The target was a secretion system C-terminal sorting domain-containing protein from Flavobacteriales, possibly just one domain of it. Its binding site was a set of strands and adjoining loops, where isoleucines and other hydrophobic residues lay among positively charged lysines.

Target sequence: MRNIIFFIFYIFIGITQLSAQTGTRHNPMSLQNEEKVVLISPNPATNQITVNASKVSTKVNSIAIYSIIGNEVLNIRPESNTVVMNVANLKKGKYIVKTFFSNGNSEVTTLIKN

The binder was a nanobody, starting from this sequence: EVQLVESGGGLVQPGGSLRLSCAASGRISNVFEMGWFRQAPGKGRELVASISWGNGSTYYPDSVEGRFTISRDNAKRMVYLQMNSLRAEDTAVYYCAAIAGYSGGHIKHYWGQGTQVTVSS

Predicted starting complex, target first:
């Protein structure tokens, strides 16, 4: 008598993944861990803003404010990395604030003026 | 290097709705703001809605606040403008815009070709 080999019946559960095209989810609003060195407050603004780059020792050479369409509306050469700017005469709208550093770097922040 | 193509314009009755779409292509990694602008005959180009690329923060001028909604789909590189309760004064060419920041402090605006929206009885 020869040995009978037990065949192990292997039940394959075939997993057919239906590919769902689900790229419709809008990104959630969250604070990122990215390190910004320029902080602008208040934003929205009414009369003045503080542009604060005091976290870094690299000097601020200039701060420019542009209308959202790209026209320069204010430009200053500050003596400090904490800078108060009068924005009372800017029209209500959205603006782009660009901070230029002495090392050639810059940082962009959007500003809402009420 | 950013290309924008608008669609969805047309003729609509007062009180009606339209949805504009903007497909963005090219090197969008430097874009920090996108928006919709409009230009009526004999007038300057004005902001209608904007959305920040980073945090999704939106802005609307008073003339459209509560009637228009900007949204985006980052995965599809799409920006939308839902326009409700349309009025005759909303008649204009609507432009999609992207605002990019580059090294050396340069800011560049990219514009689509525009899509006509006409609100008339």
């Amino acid at each position: 008598m020869r040995n009978i080999i037990f065949f192990i019946f292997y039940i394959f559960i075939g997993i057919t993944q239906l590919s769902a095209q689900t790229g419709t989810r809008h990104n959630p609003m969250s604070l990122q861990n990215e390190e910004k060195v320029v902080l602008i407050s208040p934003n929205p603004a009414t009369n003045q803003i503080t542009v604060n780059a005091s976290k870094v020792s690299t000097k601020v050479n200039s701060i420019a404010i542009y209308s959202i369409i790209g026209n320069e509306v204010l430009n200053i050469r500050p003596e400090s990395n904490t800078v108060v700017m009068n924005v009372a005469n800017l029209k209500k709208g959205k603006y782009i604030v660009k901070t230029f550093f002495s090392n050639g770097n810059s940082e962009v922040t959007t500003l809402i003026k009420n | 290097e950013v290309q924008l193509v608008e669609s969805g314009g047309g003729l609509v009755q007062p009180g009606g709705s339209l949805r504009l779409s903007c497909a963005a292509s090219g090197r969008i990694s430097n874009v920090f703001e996108m928006g919709w602008f409009r230009q009526a005959p004999g007038k300057g180009r004005e902001l209608v809605a904007s959305i920040s690329w980073g945090n999704g923060s939106t802005y609307y001028p008073d003339s459209v606040e509560g009637r228009f909604t900007i949204s985006r789909d980052n995965a599809k590189r799409m920006v939308y403008l839902q326009m409700n309760s349309l009025r005759a004064e909303d008649t204009a060419v609507y432009y999609c815009a992207a605002i990019a920041g580059y090294s050396g402090g340069h800011i560049k605006h990219y514009w689509g070709q525009g899509t006509q929206v006409t609100v008339s009885s």

Every structure and outcome here was computed, and none was measured. Residues are numbered sequentially along each chain, without an antibody numbering scheme.

In the starting model, the nanobody's framework residues Phe37, Arg45, Leu47 and Trp111 gathered around the target loop carrying Ile68 and Ile69. Its CDR1 and CDR2 loops met the target around Lys94, while CDR3 reached across Ile96 to Tyr66 and Lys98. Each design was built on, and compared with, the best one so far, called the reference.

Tyr59Lys + Ile99Met sharply decreased predicted affinity. Tyr59 in CDR2 had rested against target Gly93, Lys94 and Ile112, and Ile99 in CDR3 against target Ile68 and Ile96. The model could not place the mutant reliably, so its contacts were unknown. A positive charge beside Lys94 may have been repelled, or flexible methionine may have fitted less well than branched isoleucine.

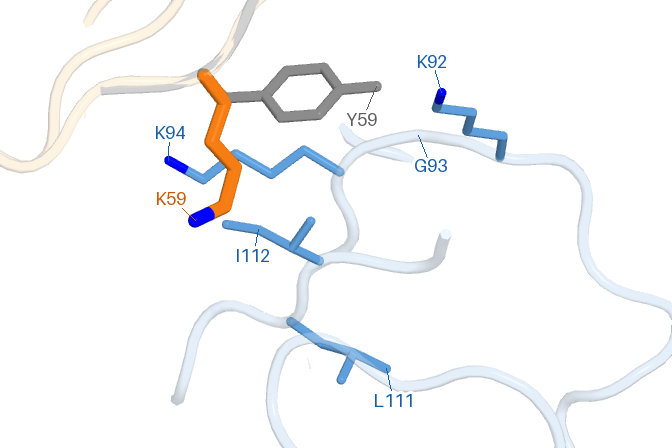
Tyr59Lys laid onto the reference pose, with the old side chain gray, the new one orange and target residues, including Gly93, Lys94 and Ile112, blue. Only one of the repeated predictions is pictured each time, with dashes for its possible hydrogen bonds; the discussion ignores those that don't recur across predictions.

Ser50Gly + Gly104Leu was far less likely to bind, by the model, and also gave no trustworthy pose. In CDR2, glycine removed the hydroxyl with which Ser50 had hydrogen-bonded to target Lys94. In CDR3, leucine added bulk where the binder's Gly104 had only grazed target Phe100. Either mutation could have been responsible.

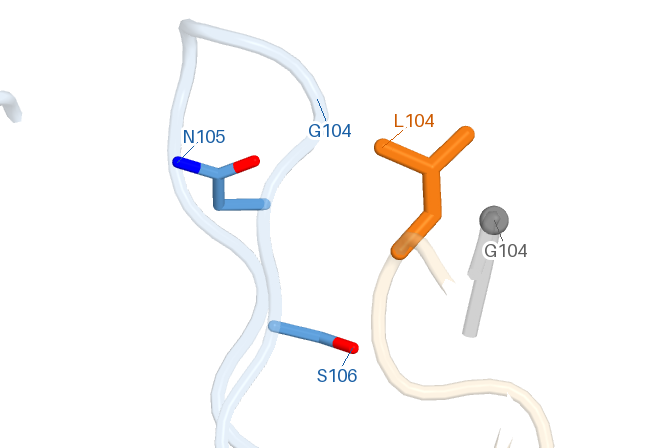
Binder Gly104Leu laid onto the reference pose, with the target's Gly104, Asn105 and Ser106.

Glu33Thr + Ile107Trp was predicted to be very harmful. Glu33 in CDR1 had formed a salt bridge with target Lys94, which neutral threonine could not reproduce. Ile107 in CDR3 had nestled against target Tyr66 and Lys98, where tryptophan may have been too large. No dependable pose emerged to check either explanation.

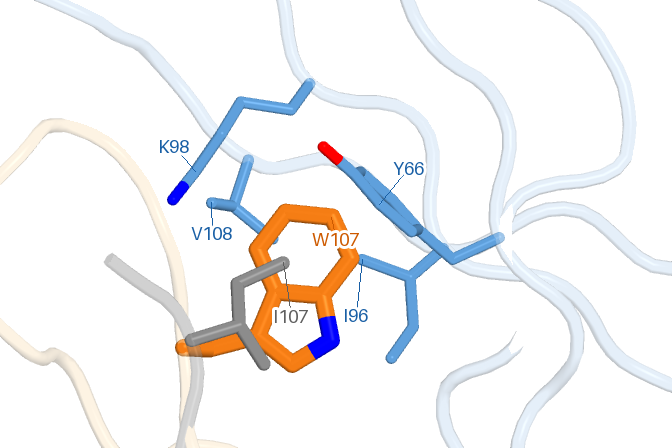
Ile107Trp laid onto the reference pose, with target Tyr66, Ile96, Lys98 and Val108.

Ser52Tyr, in CDR2, left predicted affinity about the same. Serine had brushed target Lys94 and Thr110, whereas the longer tyrosine reached target Lys36 with a hydrogen bond. The pose shifted and binder Ile107 picked up target Ile96, but the added contacts brought no clear benefit, and the mutation was not kept.

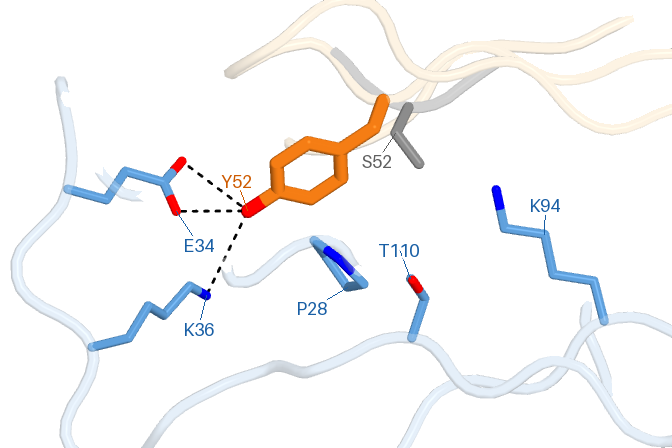
Ser52Tyr with target Lys36, Lys94 and Thr110.

Ser57Gln, also in CDR2, was predicted to be harmless but no improvement. Glutamine lay against target Ile112, replacing serine's glancing contact with Lys94. A polar side chain may have had little to gain from that hydrophobic surface. The starting nanobody remained the reference.

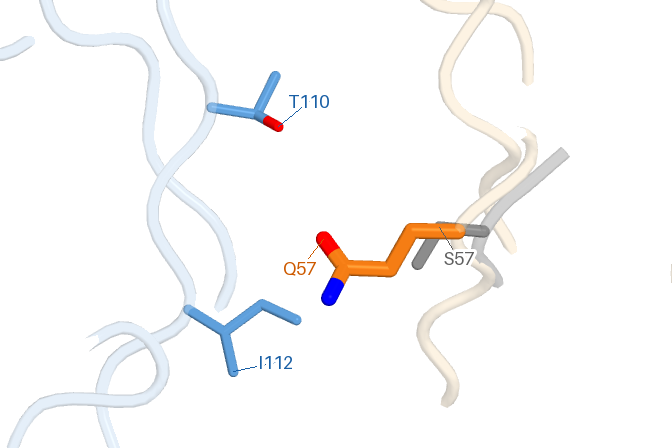
Ser57Gln with target Thr110 and Ile112.

His106Gly, in CDR3, increased predicted affinity and gave a new reference. Histidine had scarcely touched target Lys98, while glycine hydrogen-bonded to it through the backbone. The backbone of binder Tyr102 also engaged Lys98, and binder Ile107 moved its packing from Lys98 to Ile96. Glycine's flexibility probably let the loop turn its carbonyl oxygens toward the lysine's charged tip.

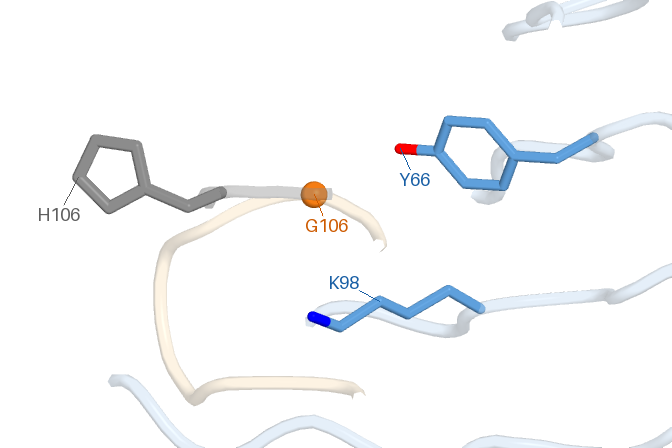
His106Gly with target Tyr66 and Lys98.

With Glu33Tyr + Gly105Trp, predicted affinity decreased steeply. Tyr33 leaned on target Lys94 and Ile96 and hydrogen-bonded to Thr110, but the salt bridge was gone. In CDR3, Trp105 traded glycine's backbone hydrogen bond to target Lys98 for faint contacts with Tyr66, Glu72, Asn75 and Phe100. Binder Arg45 also left target Ile69. The added aromatic surface apparently could not make up for these losses.

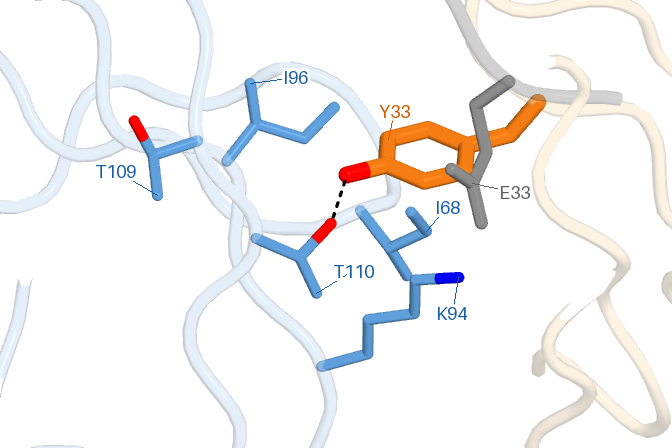
Glu33Tyr with target Ile68, Lys94, Ile96 and Thr110.

Asn55Ser was about as likely to bind as the reference, by the model, and was not carried forward. Neither residue at this CDR2 position held a lasting contact with the target, so exchanging small polar side chains presumably mattered little.

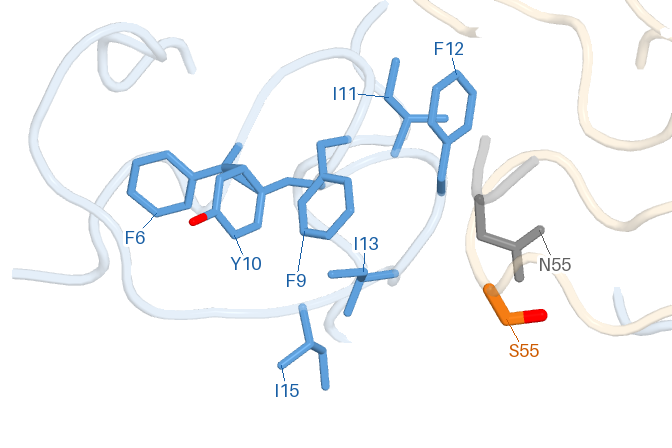
Asn55Ser with target residues including Phe6, Phe9, Tyr10 and Phe12.

Ser57Leu + Gly106Trp brought a large decrease in predicted affinity. Leu57 only skimmed target Lys94, where serine in this reference had no stable contact. Trp106 lost the backbone hydrogen bond to target Lys98, as did binder Tyr102. Binder Ser52 gained a hydrogen bond to Lys94 and Ile107 returned to Lys98, without rescuing the design. Since position 57 had tolerated glutamine, bulk at 106 was the likelier cause.

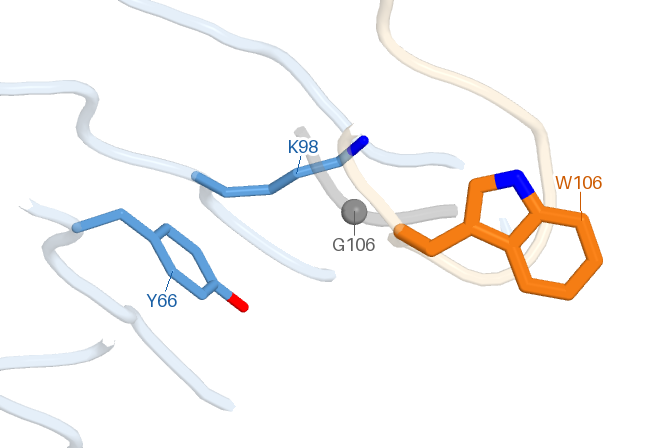
Gly106Trp with target Tyr66 and Lys98.

The CDR2 pair Asn55Tyr + Tyr59Phe was predicted to be harmful. Tyr55 added only a marginal contact with target Glu34, and Phe59 covered target Gly93, Lys94 and Ile112 just as tyrosine had. The contacts did not explain the decrease, which could have come from the missing hydroxyl at 59 or the larger residue at 55.

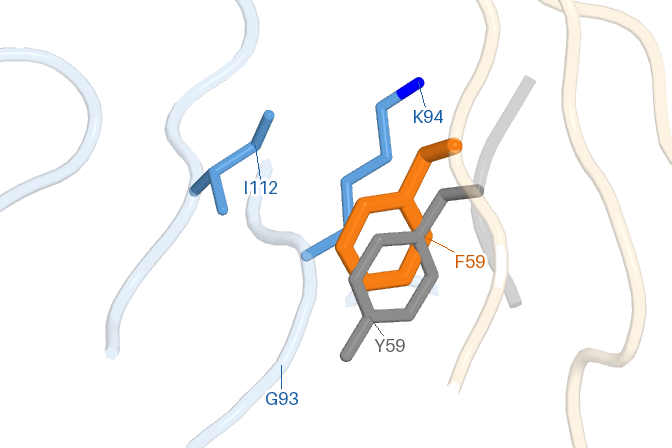
Tyr59Phe with target Gly93, Lys94 and Ile112.

Tyr59His made the nanobody less likely to bind, by the model. Histidine stayed against target Lys94 and Ile112 but no longer covered Gly93. As a lone mutation, it showed that position 59 itself mattered, perhaps because the smaller, more polar ring fitted this patch less fully than tyrosine.

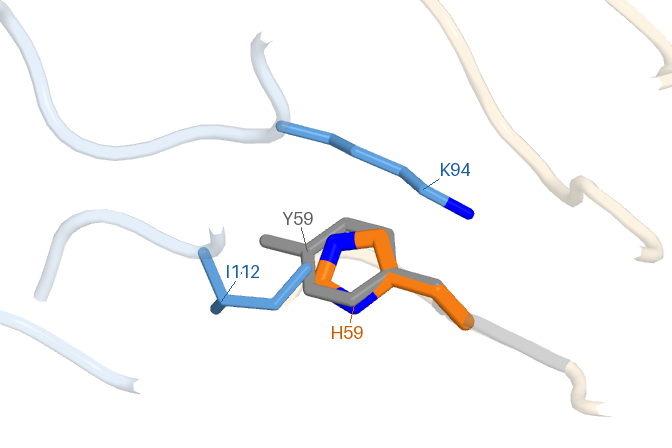
Tyr59His with target Lys94 and Ile112, the old binder laid onto the new pose.

Ser52Asp + Gly101Asn was predicted to be helpful, and both mutations joined His106Gly in the reference. In CDR3, Gly101 had hardly reached target Lys98, but asparagine hydrogen-bonded to Lys98 and Ser106 and rested on Val108. An amide can both donate and accept hydrogen bonds, which suits those polar neighbors. Asp52 gave up serine's light contacts with target Lys94 and Thr110 and made no lasting ones. Asn101 therefore looked the likelier contributor, although it was not tested alone, and aspartate's charge may have attracted the target's lysines from a distance.

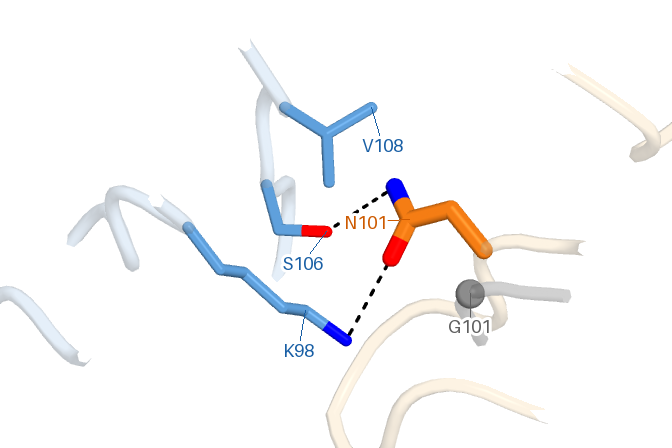
Gly101Asn with target Lys98, Ser106 and Val108.

Predicted affinity held steady with Gly26Thr + Gly105Asp, and the reference stood. Position 26 in CDR1 stayed out of the interface. Asp105 lost glycine's backbone hydrogen bond to target Lys98 and only grazed Tyr66, Lys98 and Phe100. However, the backbone of binder Gly104 now bonded to Lys98, and that of Gly106 to Tyr66, suggesting that the glycine-rich loop could rearrange to compensate.

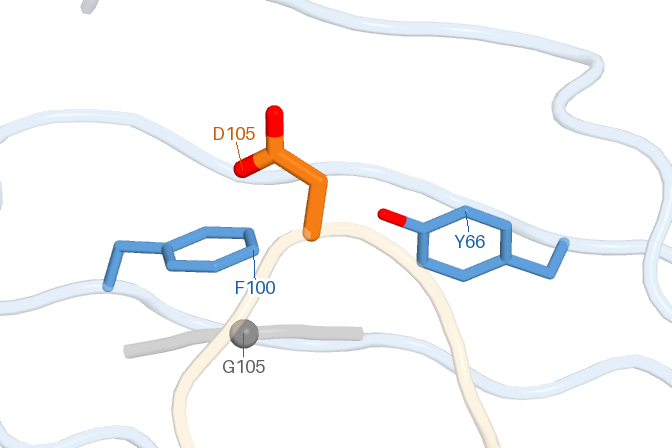
Gly105Asp with target Tyr66 and Phe100, the old binder laid onto the new pose.

Ser103Arg + His109Tyr, both in CDR3, was predicted to be harmless, with no gain to carry forward. Arg103 lost serine's faint contact with the target's Gly104. His109 had hydrogen-bonded to the backbone of target Ile68 and leaned on Ile69. Tyrosine kept those interactions, bonded to the Gly70 backbone too, and spread over Ile68 and Gly70. Backbone bonds from binder Gly104 to target Lys98 and binder Gly106 to target Tyr66 also appeared. Why the richer contacts did not help was unclear.

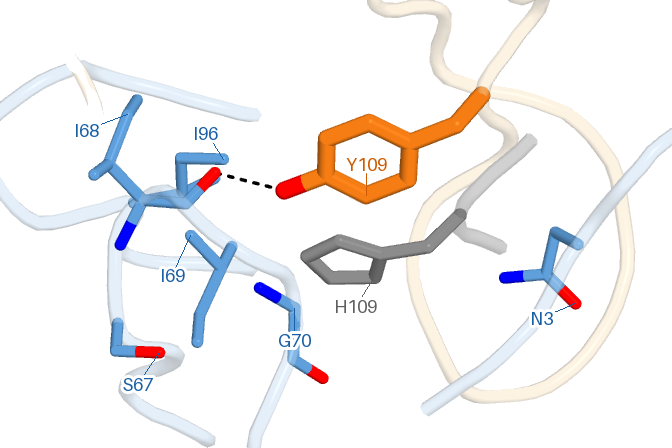
His109Tyr with target Ser67, Ile68, Ile69 and Gly70.

Arg27Tyr + Gly104Phe made little difference to predicted affinity and was set aside. Neither binder position, in CDR1 and CDR3 respectively, engaged the target consistently before or after. This tolerance of bulk at 104 hinted that Ser50Gly had been the costly half of Ser50Gly + Gly104Leu, though both the side chain and the reference differed.

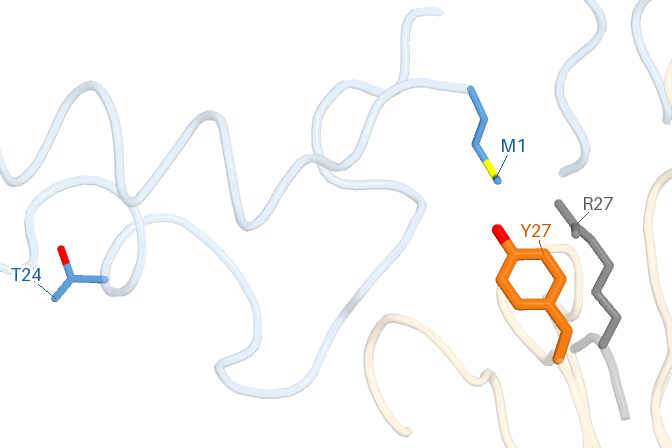
Arg27Tyr with target Met1 and Thr24.

Arg27Val was predicted to be neutral and left the reference in place. Like arginine, valine found no regular partner on the target, although binder Ile107 regained its packing against target Lys98. Position 27 seemed indifferent to both charge and shape.

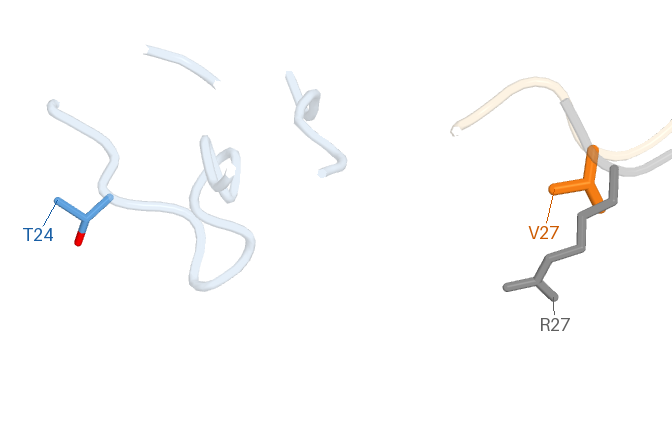
Arg27Val with target Thr24.

By the model, Glu33Tyr + Asn101Phe was much less likely to bind. Tyr33 exchanged the salt bridge to target Lys94 for packing against Ile68 and Ile96. Phe101 sat on target Ile96 and Val108 but could not make asparagine's hydrogen bonds to Lys98 and Ser106. Binder Arg45, Ile99 and Ile107 also came away from target Ile69, Ile68 and Ile96, respectively, and a new salt bridge from binder Asp52 to Lys94 was not enough. The rings may have displaced existing packing as well as removing polar partners for the lysines.

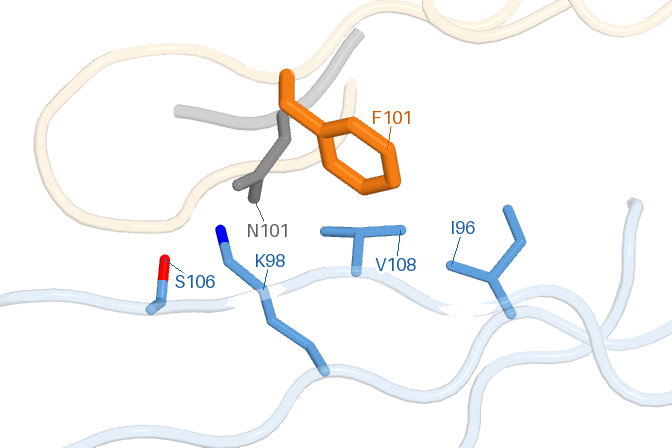
Asn101Phe with target Ile96, Lys98, Ser106 and Val108.

His109Tyr alone left predicted affinity essentially unchanged and was not adopted. Tyrosine again extended histidine's hold on target Ile68 and Ile69 to Gly70, and the backbone bonds from binder Gly104 and Gly106 reappeared. Binder Ile99 lost contact with target Ile68. Either ring seemed adequate here, plausibly because both can pack while donating a hydrogen bond to the target's backbone.

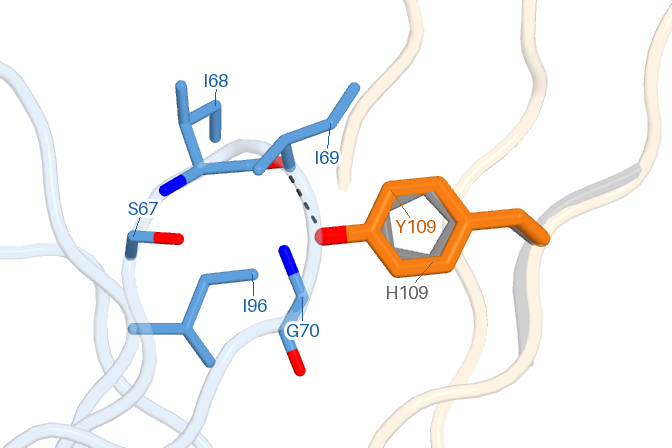
His109Tyr with target Ile68, Ile69 and Gly70, the old binder laid onto the new pose.

Ser29Phe, in CDR1, was predicted to be neither helpful nor harmful and was not retained. Serine had made no persistent contact, while phenylalanine settled against target Pro28. Aromatic rings often pair well with proline, but this contact lay outside the main site and apparently added little.

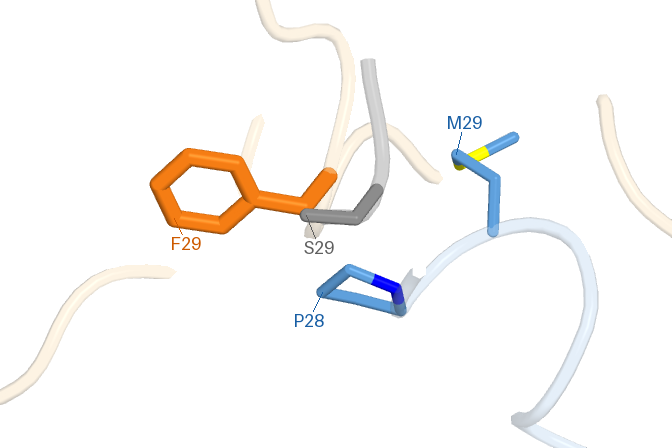
Ser29Phe with target Pro28 and Met29, the old binder laid onto the new pose.

The best design overall was Ser52Asp + Gly101Asn + His106Gly. By the model, it was far more likely to bind than the starting nanobody, and its interface was predicted with confidence.

Final sequence: EVQLVESGGGLVQPGGSLRLSCAASGRISNVFEMGWFRQAPGKGRELVASIDWGNGSTYYPDSVEGRFTISRDNAKRMVYLQMNSLRAEDTAVYYCAAIANYSGGGIKHYWGQGTQVTVSS

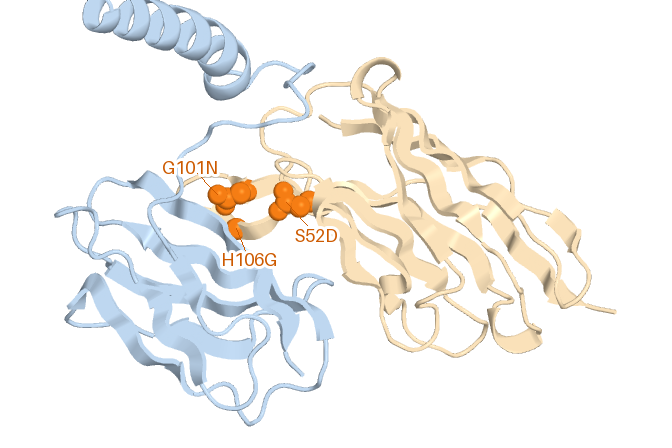
The whole final complex, with the target pale blue, the binder pale orange and the side chains changed by Ser52Asp + Gly101Asn + His106Gly as orange spheres.

The predictions favored a binder that covered the target's hydrophobic residues while giving its lysines polar partners. Binder Phe37, Arg45, Leu47, Ile99, Trp111 and either histidine or tyrosine at 109 surrounded target Ile68 and Ile69. Binder Phe32 covered target Ile96, Val108 and Thr110, and binder Ile107 lay on Tyr66 and Ile96. Most of these positions were never varied alone, so their ideal side chains remained open.

Around target Lys94, the preferred binder residues were an acidic Glu33, a hydrogen-bonding Ser50 and tyrosine at 59, with Asp62 pairing with nearby target Lys92. Around target Lys98, the model favored a small amide at 101, introduced together with Asp52, and a flexible CDR3 with glycine at 106. In the final design the backbone bonds to Lys98 came from Tyr102 and Gly105, so Gly106 probably mattered more for loop shape than for a bond of its own.

The predictions argued against bulk at 106, against replacing Tyr59 and, on the evidence of paired mutations only, against losing the polar groups of Glu33, Ser50 or Asn101. The changes tried at binder positions 26, 27 and 29 offered no predicted gain, and extra aromatic surface was no substitute for polar partners at the target's Lys94 and Lys98.